Biochemist: A lone tyrosine, the only aromatic residue of the site, lies on a strand beside a helical face of leucines and glutamates. The target is DNA polymerase subunit beta from Candidatus Desantisbacteria, possibly just one domain of it, and the binder is a nanobody.

Target: MKDISIIKNENILEIVLEVAKKLENIFKNRLKNVILYGSYARGNYNKESDIDVMALVDISNEELSKYYGIVVDAIFDLEIEHGIIISVIKKNYQDYNKYLNILPFYKNVYNEGINIYGRN

Starting nanobody: EVQLQASGGGLVQAGGSLRLSCAASRSLDNLLLMGWYRQAPGKQRELVASITLFGQLIYPDSVKGRFAISRDNAENTVYLQMNSLKPEDTAVYYCNTRLFRRGRFWGQGTQVTVSS

Folding the sequences together gives this model.
Amino acid sequence: MKDISIIKNENILEIVLEVAKKLENIFKNRLKNVILYGSYARGNYNKESDIDVMALVDISNEELSKYYGIVVDAIFDLEIEHGIIISVIKKNYQDYNKYLNILPFYKNVYNEGINIYGRN
Amino acid sequence: EVQLQASGGGLVQAGGSLRLSCAASRSLDNLLLMGWYRQAPGKQRELVASITLFGQLIYPDSVKGRFAISRDNAENTVYLQMNSLKPEDTAVYYCNTRLFRRGRFWGQGTQVTVSS
Repeated sequence: MKDISIIKNENILEIVLEVAKKLENIFKNRLKNVILYGSYARGNYNKESDIDVMALVDISNEELSKYYGIVVDAIFDLEIEHGIIISVIKKNYQDYNKYLNILPFYKNVYNEGINIYGRN
Repeated sequence: EVQLQASGGGLVQAGGSLRLSCAASRSLDNLLLMGWYRQAPGKQRELVASITLFGQLIYPDSVKGRFAISRDNAENTVYLQMNSLKPEDTAVYYCNTRLFRRGRFWGQGTQVTVSS
């Protein structure tokens, strides 16, 4: 994954750091990574593009489904403040690593993604 | 509100080193970003180094390998170690912080002058 220094737009850098802080407050030490992917990671975004974020968490995917509302609520204030849609997908850390070289979506996130939080 | 006090500038010969300090009035654990910028006469202010609340380090290519940013949370201070200084590093150096859900705060500048 690419290093955070690749993000040249300071406003985008600040938004993704704020997202990562909100996720850290929710998941604590179970949060393993926050990855920026999609158009903002590729650098080909426009004003209608969503900020796409993947949170890798040491929680089963079944249990993660219970966090949907909490995450949406925590992110909503940032969306209103910055006037941008922020899409957060939560995935189990072990499943991501297990299927990284098998599932095209995970492979794309790994190759183009920018690591915002956690070990690269 | 955050107050920033920058210090450590001075005159140094090319190839030399300086260490800048930026003391913050509040805990660095609550800061989103903290960094160093510089502005030479007639030029725009440019990023030199920054550190995120998660400890990630950001350097532009012009200083990578020569400059190192670090922080001391116990003293609420961020440092910029500048090595292998060149005349083109001559500028006023400013520290800056970005607070979560607030604006940016700038310290007063400290002059760095590198003689050939």

How do they meet?

Structural biologist: Every structure and binding outcome here is computed, not measured. Numbering runs sequentially along each chain, with no antibody scheme. The nanobody's CDR1 and CDR2 loops gather around target Leu17, CDR2 also reaches that tyrosine, Tyr117, and CDR3 faces the glutamates. Each trial mutates the baseline, meaning the best design so far.

Biochemist: What do F54N, Q56I and R98N do in the first trial?

Structural biologist: Predicted binding is far weaker. In the baseline, Phe54 of CDR2 rests against target Leu17, Ala20 and Tyr117. Binder Gln56 hydrogen-bonds to the backbone of target Ile116, and Arg98 of CDR3 forms a salt bridge with target Glu14. The mutant has no reliable pose, so no single mutation can take the blame.

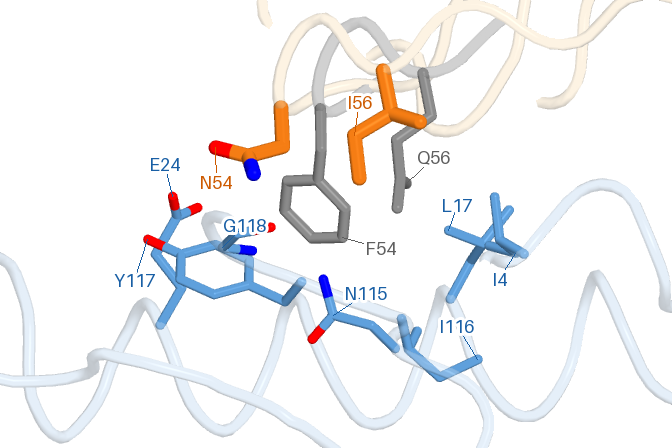
F54N and Q56I near target Ile4, Leu17, Ile116 and Tyr117, with old side chains gray, new ones orange and target residues blue. The close-ups each come from a single predicted structure, whose polar contacts are dashed; the text follows the consensus of the predictions, so the two can differ.

Biochemist: And Q56Y alone?

Structural biologist: Predicted affinity falls. Like glutamine, the tyrosine touches target Ile4. It also spreads over Asn115, Ile116 and Tyr117 and hydrogen-bonds to Asn115 and the Gly118 backbone. The bond to the Ile116 backbone is gone, though, and the added contacts apparently cannot compensate.

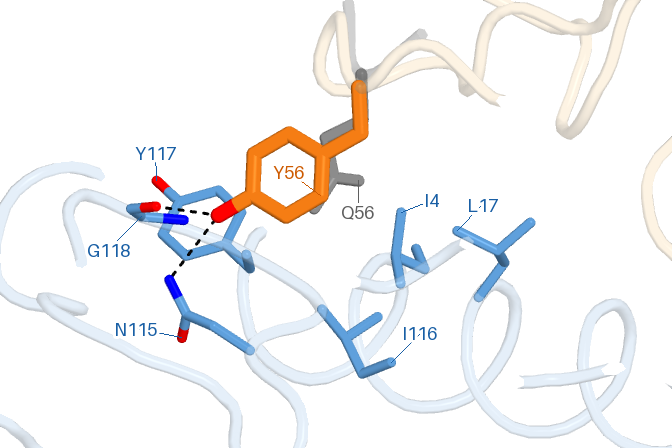
Q56Y beside target Ile4 and Asn115 through Gly118.

Biochemist: What about F54V with R104K?

Structural biologist: That is a much poorer predicted binder, and its placement on the target is uncertain. Valine removes the CDR2 ring, while lysine replaces a CDR3 arginine that pairs with target Glu10 and Glu14. Either change could be responsible.

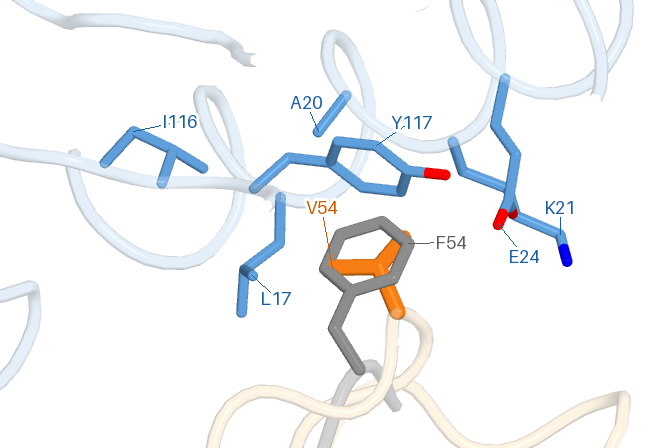
F54V with target Leu17, Ala20 and Tyr117.

Biochemist: How do L53Y and F54L fare in CDR2?

Structural biologist: The mutant is predicted to bind more weakly. Tyr53 keeps leucine's contacts with target Leu17 and Lys21 and adds a hydrogen bond to the Lys21 backbone. Binder Leu54, however, reaches only target Tyr117. Losing the ring's coverage of the helix is a plausible cause, though it isn't isolated here.

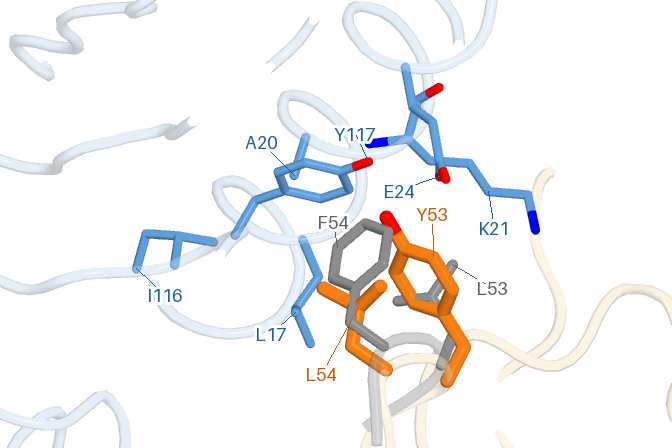
L53Y and F54L near target Leu17, Ala20, Lys21 and Tyr117.

Biochemist: What happens with R104Y?

Structural biologist: It is expected to reduce affinity. The salt bridges to target Glu10 and Glu14 disappear, and tyrosine only grazes Glu10. Other CDR3 residues gain some packing, but a neutral ring seems a poor substitute for a positive charge beside these acids.

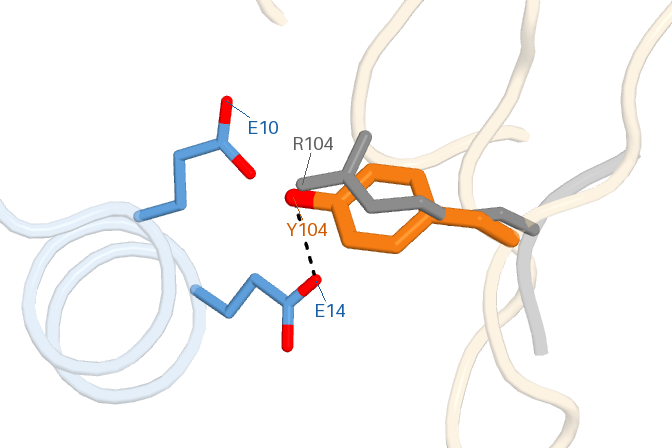
R104Y with target Glu10 and Glu14.

Biochemist: And Q56L together with I58F?

Structural biologist: Predicted affinity falls sharply, and no dependable pose emerges. Leucine cannot make glutamine's side-chain hydrogen bond, and phenylalanine adds bulk where Ile58 of CDR2 lies against target Ile4 and Ser5. This trial cannot separate the two.

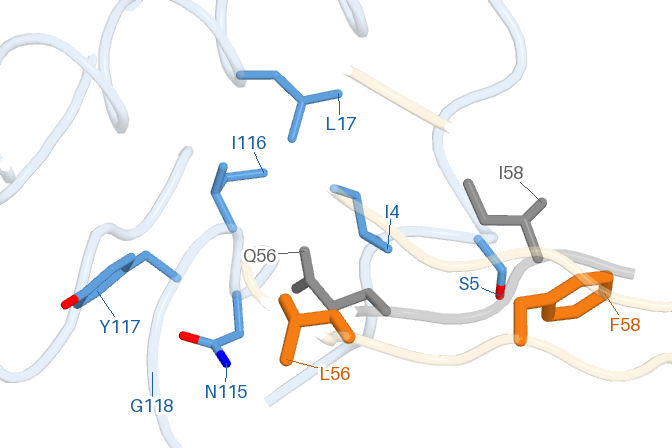
Q56L and I58F near target Ile4, Ser5 and Ile116.

Biochemist: What do L31I and R98K give?

Structural biologist: This design is predicted to bind more tightly, and it becomes the baseline. Position 31 in CDR1 has no stable target contact before or after. Binder Lys98 still lies against target Glu14, though without arginine's salt bridge in this model. The contacts don't explain the gain.

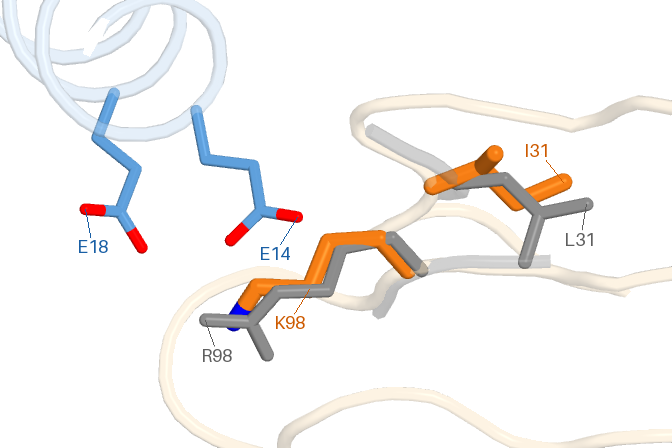
L31I and R98K with target Glu14 and Glu18.

Biochemist: How about L32V and L53E?

Structural biologist: Predicted binding is much weaker. Val32 in CDR1 keeps leucine's contacts with target Leu17 and Glu18. Binder Glu53 still touches target Lys21, but leaves Leu17 and sits near Glu24. Lost hydrophobic packing and charge repulsion probably contribute, despite a new salt bridge from binder Lys98 to target Glu18.

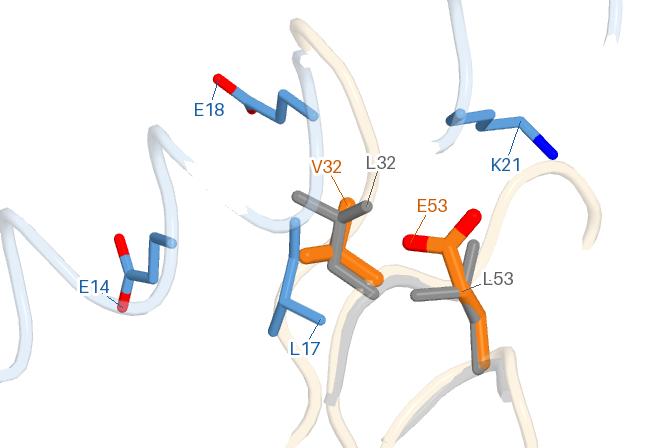
L32V and L53E beside target Leu17, Glu18 and Lys21.

Biochemist: What does L33I do in CDR1?

Structural biologist: Predicted affinity is essentially unchanged, so leucine stays. Both isomers contact target Leu13 and Leu17, consistent with either suiting this hydrophobic patch.

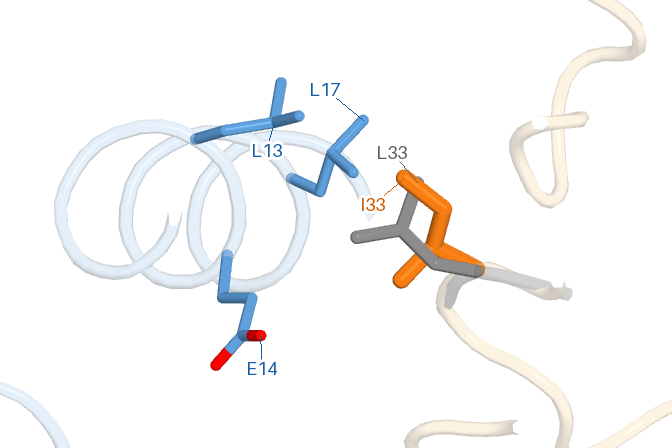
L33I with target Leu13, Glu14 and Leu17.

Biochemist: And M34E, F100T and R101G together?

Structural biologist: Predicted affinity rises, and all three are carried forward. In CDR3, Phe100 touches target Glu18, Lys21, Lys22 and Leu78, whereas threonine keeps Glu18 and hydrogen-bonds to Lys21. Binder Gly101 hardly meets the target, but removing arginine may relieve repulsion from target Lys22. Position 34 in CDR1 makes no lasting contact either way. The credit belongs to the set.

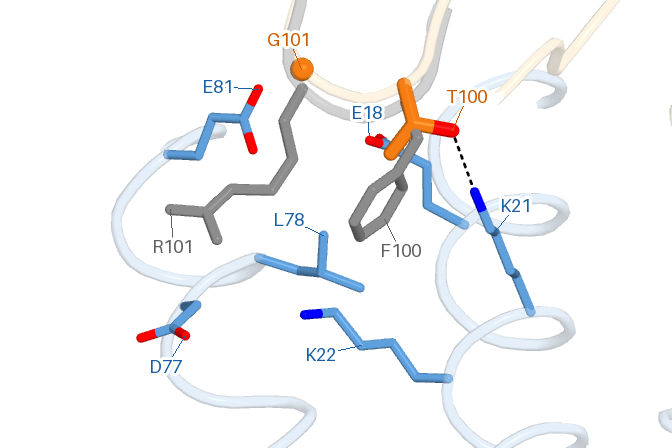
F100T and R101G near target Glu18, Lys21, Lys22, Leu78 and Glu81.

Biochemist: What is the effect of F54G?

Structural biologist: Predicted binding is weaker. The ring's packing against target Leu17, Ala20 and Tyr117 shrinks to a faint touch on Tyr117. Binder Gln56 also loses its bond to the target Ile116 backbone, suggesting that the ring helps position the loop.

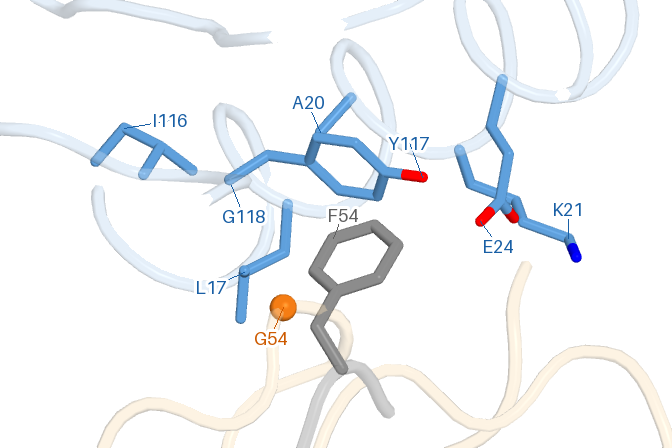
F54G with target Leu17, Ala20, Ile116 and Tyr117.

Biochemist: What about N30W with Q56I?

Structural biologist: The pair is expected to reduce affinity. Asn30 in CDR1 hydrogen-bonds to target Lys21, while tryptophan finds no steady partner. Binder Ile56 touches target Ile4 and Ile116, but its side chain cannot bond to the backbone. Each mutation removes a hydrogen bond, so either may matter.

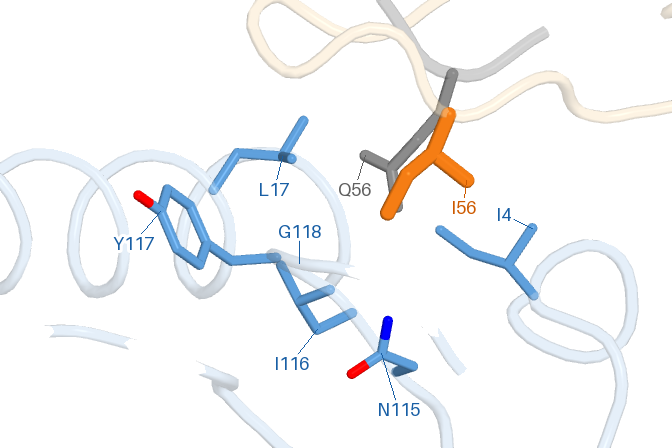
Q56I beside target Ile4 and Ile116.

Biochemist: How do T52L and L53M compare with the baseline?

Structural biologist: Predicted binding is about the same, and neither is kept. In CDR2, Leu52 adds target Ile4 and Leu13 to threonine's Leu17 contact, and Met53 preserves the packing against target Leu17 and Lys21. Meanwhile binder Leu33 loses both target leucines and binder Asn30 its hydrogen bond, so gains and losses may cancel.

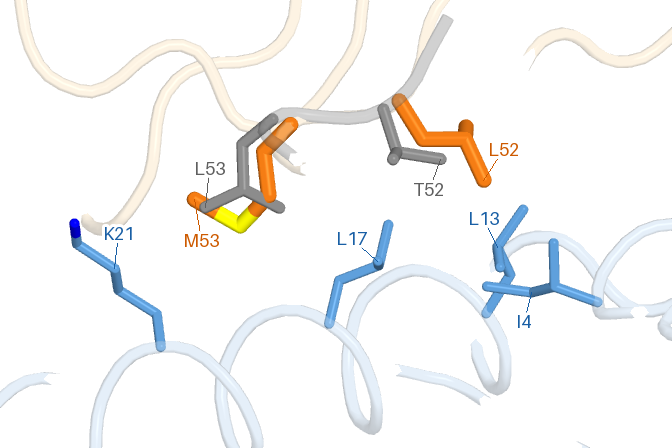
T52L and L53M with target Ile4, Leu13, Leu17 and Lys21.

Biochemist: And F54W with K98M?

Structural biologist: It is a poorer predicted binder. Tryptophan keeps phenylalanine's partners and adds target Lys21. Methionine touches target Leu13 and Glu14, but cannot form the Glu14 salt bridge that lysine makes in the current baseline. Framework Tyr37 also loses its hydrogen bond to target Glu10. The cost could come from the missing charge or the larger ring.

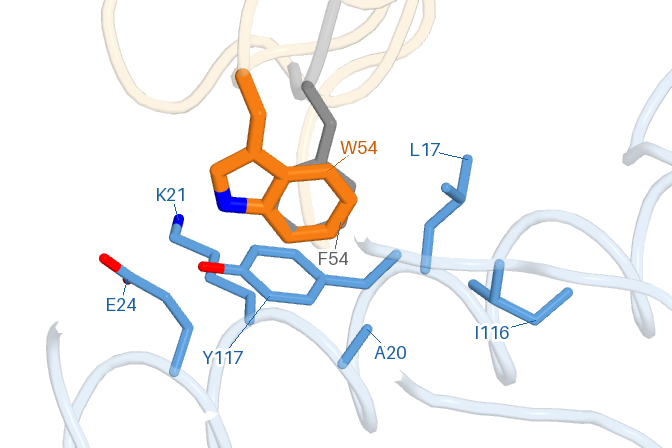
F54W near target Leu17, Ala20, Lys21 and Tyr117.

Biochemist: What does I58F do by itself?

Structural biologist: Predicted affinity falls steeply. Phenylalanine meets target Ile4 and Ser5 just as isoleucine does, so the contacts offer no explanation, although the ring may fit poorly. This mutation could also account for its earlier result alongside Q56L.

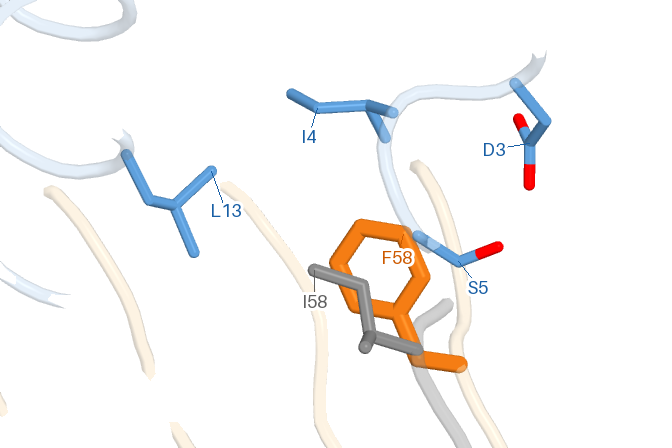
I58F with target Asp3, Ile4, Ser5 and Leu13.

Biochemist: What about T100H in CDR3?

Structural biologist: The mutant is predicted to bind more weakly. Histidine stays against target Glu18 and hydrogen-bonds to it, but gives up threonine's bond to Lys21. The smaller side chain may simply sit better here.

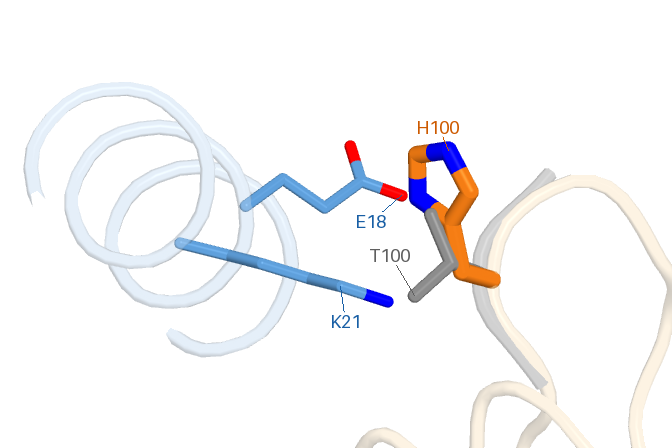
T100H beside target Glu18 and Lys21.

Biochemist: How do L53F and K98N fare?

Structural biologist: Predicted affinity falls. Binder Phe53 extends beyond target Leu17 and Lys21 onto Ala20 and Tyr117, while binder Phe54 loses Leu17, as though the rings compete for one surface. Binder Asn98 replaces the salt bridge to target Glu14 with a hydrogen bond. Both changes may contribute.

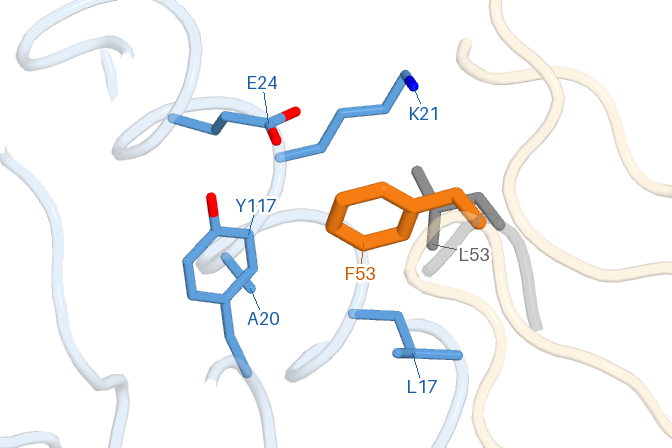
L53F with target Leu17, Ala20, Lys21 and Tyr117.

Biochemist: And L33I on the current baseline?

Structural biologist: Here it is expected to enhance affinity, and it is kept. Isoleucine holds target Leu17 but leaves Leu13. The backbone of binder Gly101 gains a hydrogen bond to target Glu18, while binder Asn30 and Thr100 lose theirs to target Lys21 and binder Arg104 loses its bridge to target Glu10. That exchange doesn't clearly explain the gain, but a mutation that is neutral in one background can evidently help in another.

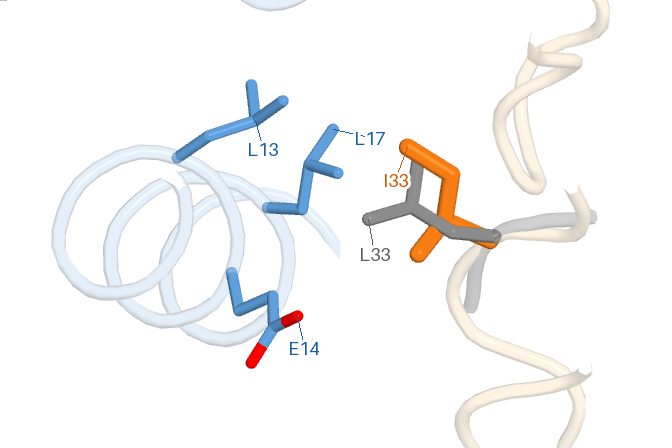
L33I near target Leu13, Glu14 and Leu17.

Biochemist: Which design is best overall?

Structural biologist: The one carrying L31I, L33I, M34E, R98K, F100T and R101G. It is predicted to bind far more tightly than the start, and its interface is modelled with confidence.

Final nanobody: EVQLQASGGGLVQAGGSLRLSCAASRSLDNILIEGWYRQAPGKQRELVASITLFGQLIYPDSVKGRFAISRDNAENTVYLQMNSLKPEDTAVYYCNTKLTGRGRFWGQGTQVTVSS

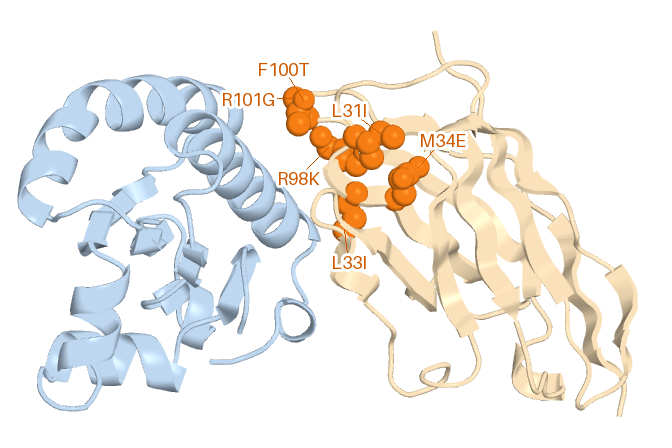
The whole final complex, with the target pale blue, the binder pale orange and side chains that differ from the start as orange spheres.

Biochemist: So what does this target want from a binder?

Structural biologist: The predictions favor a largely hydrophobic cover over target Leu17, supplied by binder Leu32, Ile33, Thr52, Leu53 and Phe54. Phenylalanine at 54 spans the helix and target Tyr117, and every design replacing it fares worse, although only glycine is tested alone. Nearby, they favor glutamine at 56, bonding to the target Ile116 backbone, and isoleucine at 58 against target Ile4 and Ser5.

Along the acidic stretch, they favor positive side chains at binder 98 and 104 near target Glu14, with framework Tyr37 bonding to target Glu10. Small residues at binder 100 and 101 appear to suit the surface around target Glu18, though their gain comes jointly with M34E.

They argue against aromatic replacements at binder 56, 58 and 104, and probably against an acid at 53 near target Glu24. Extra contacts alone are no guide to predicted affinity, especially when they displace a backbone hydrogen bond or a neighbor's packing.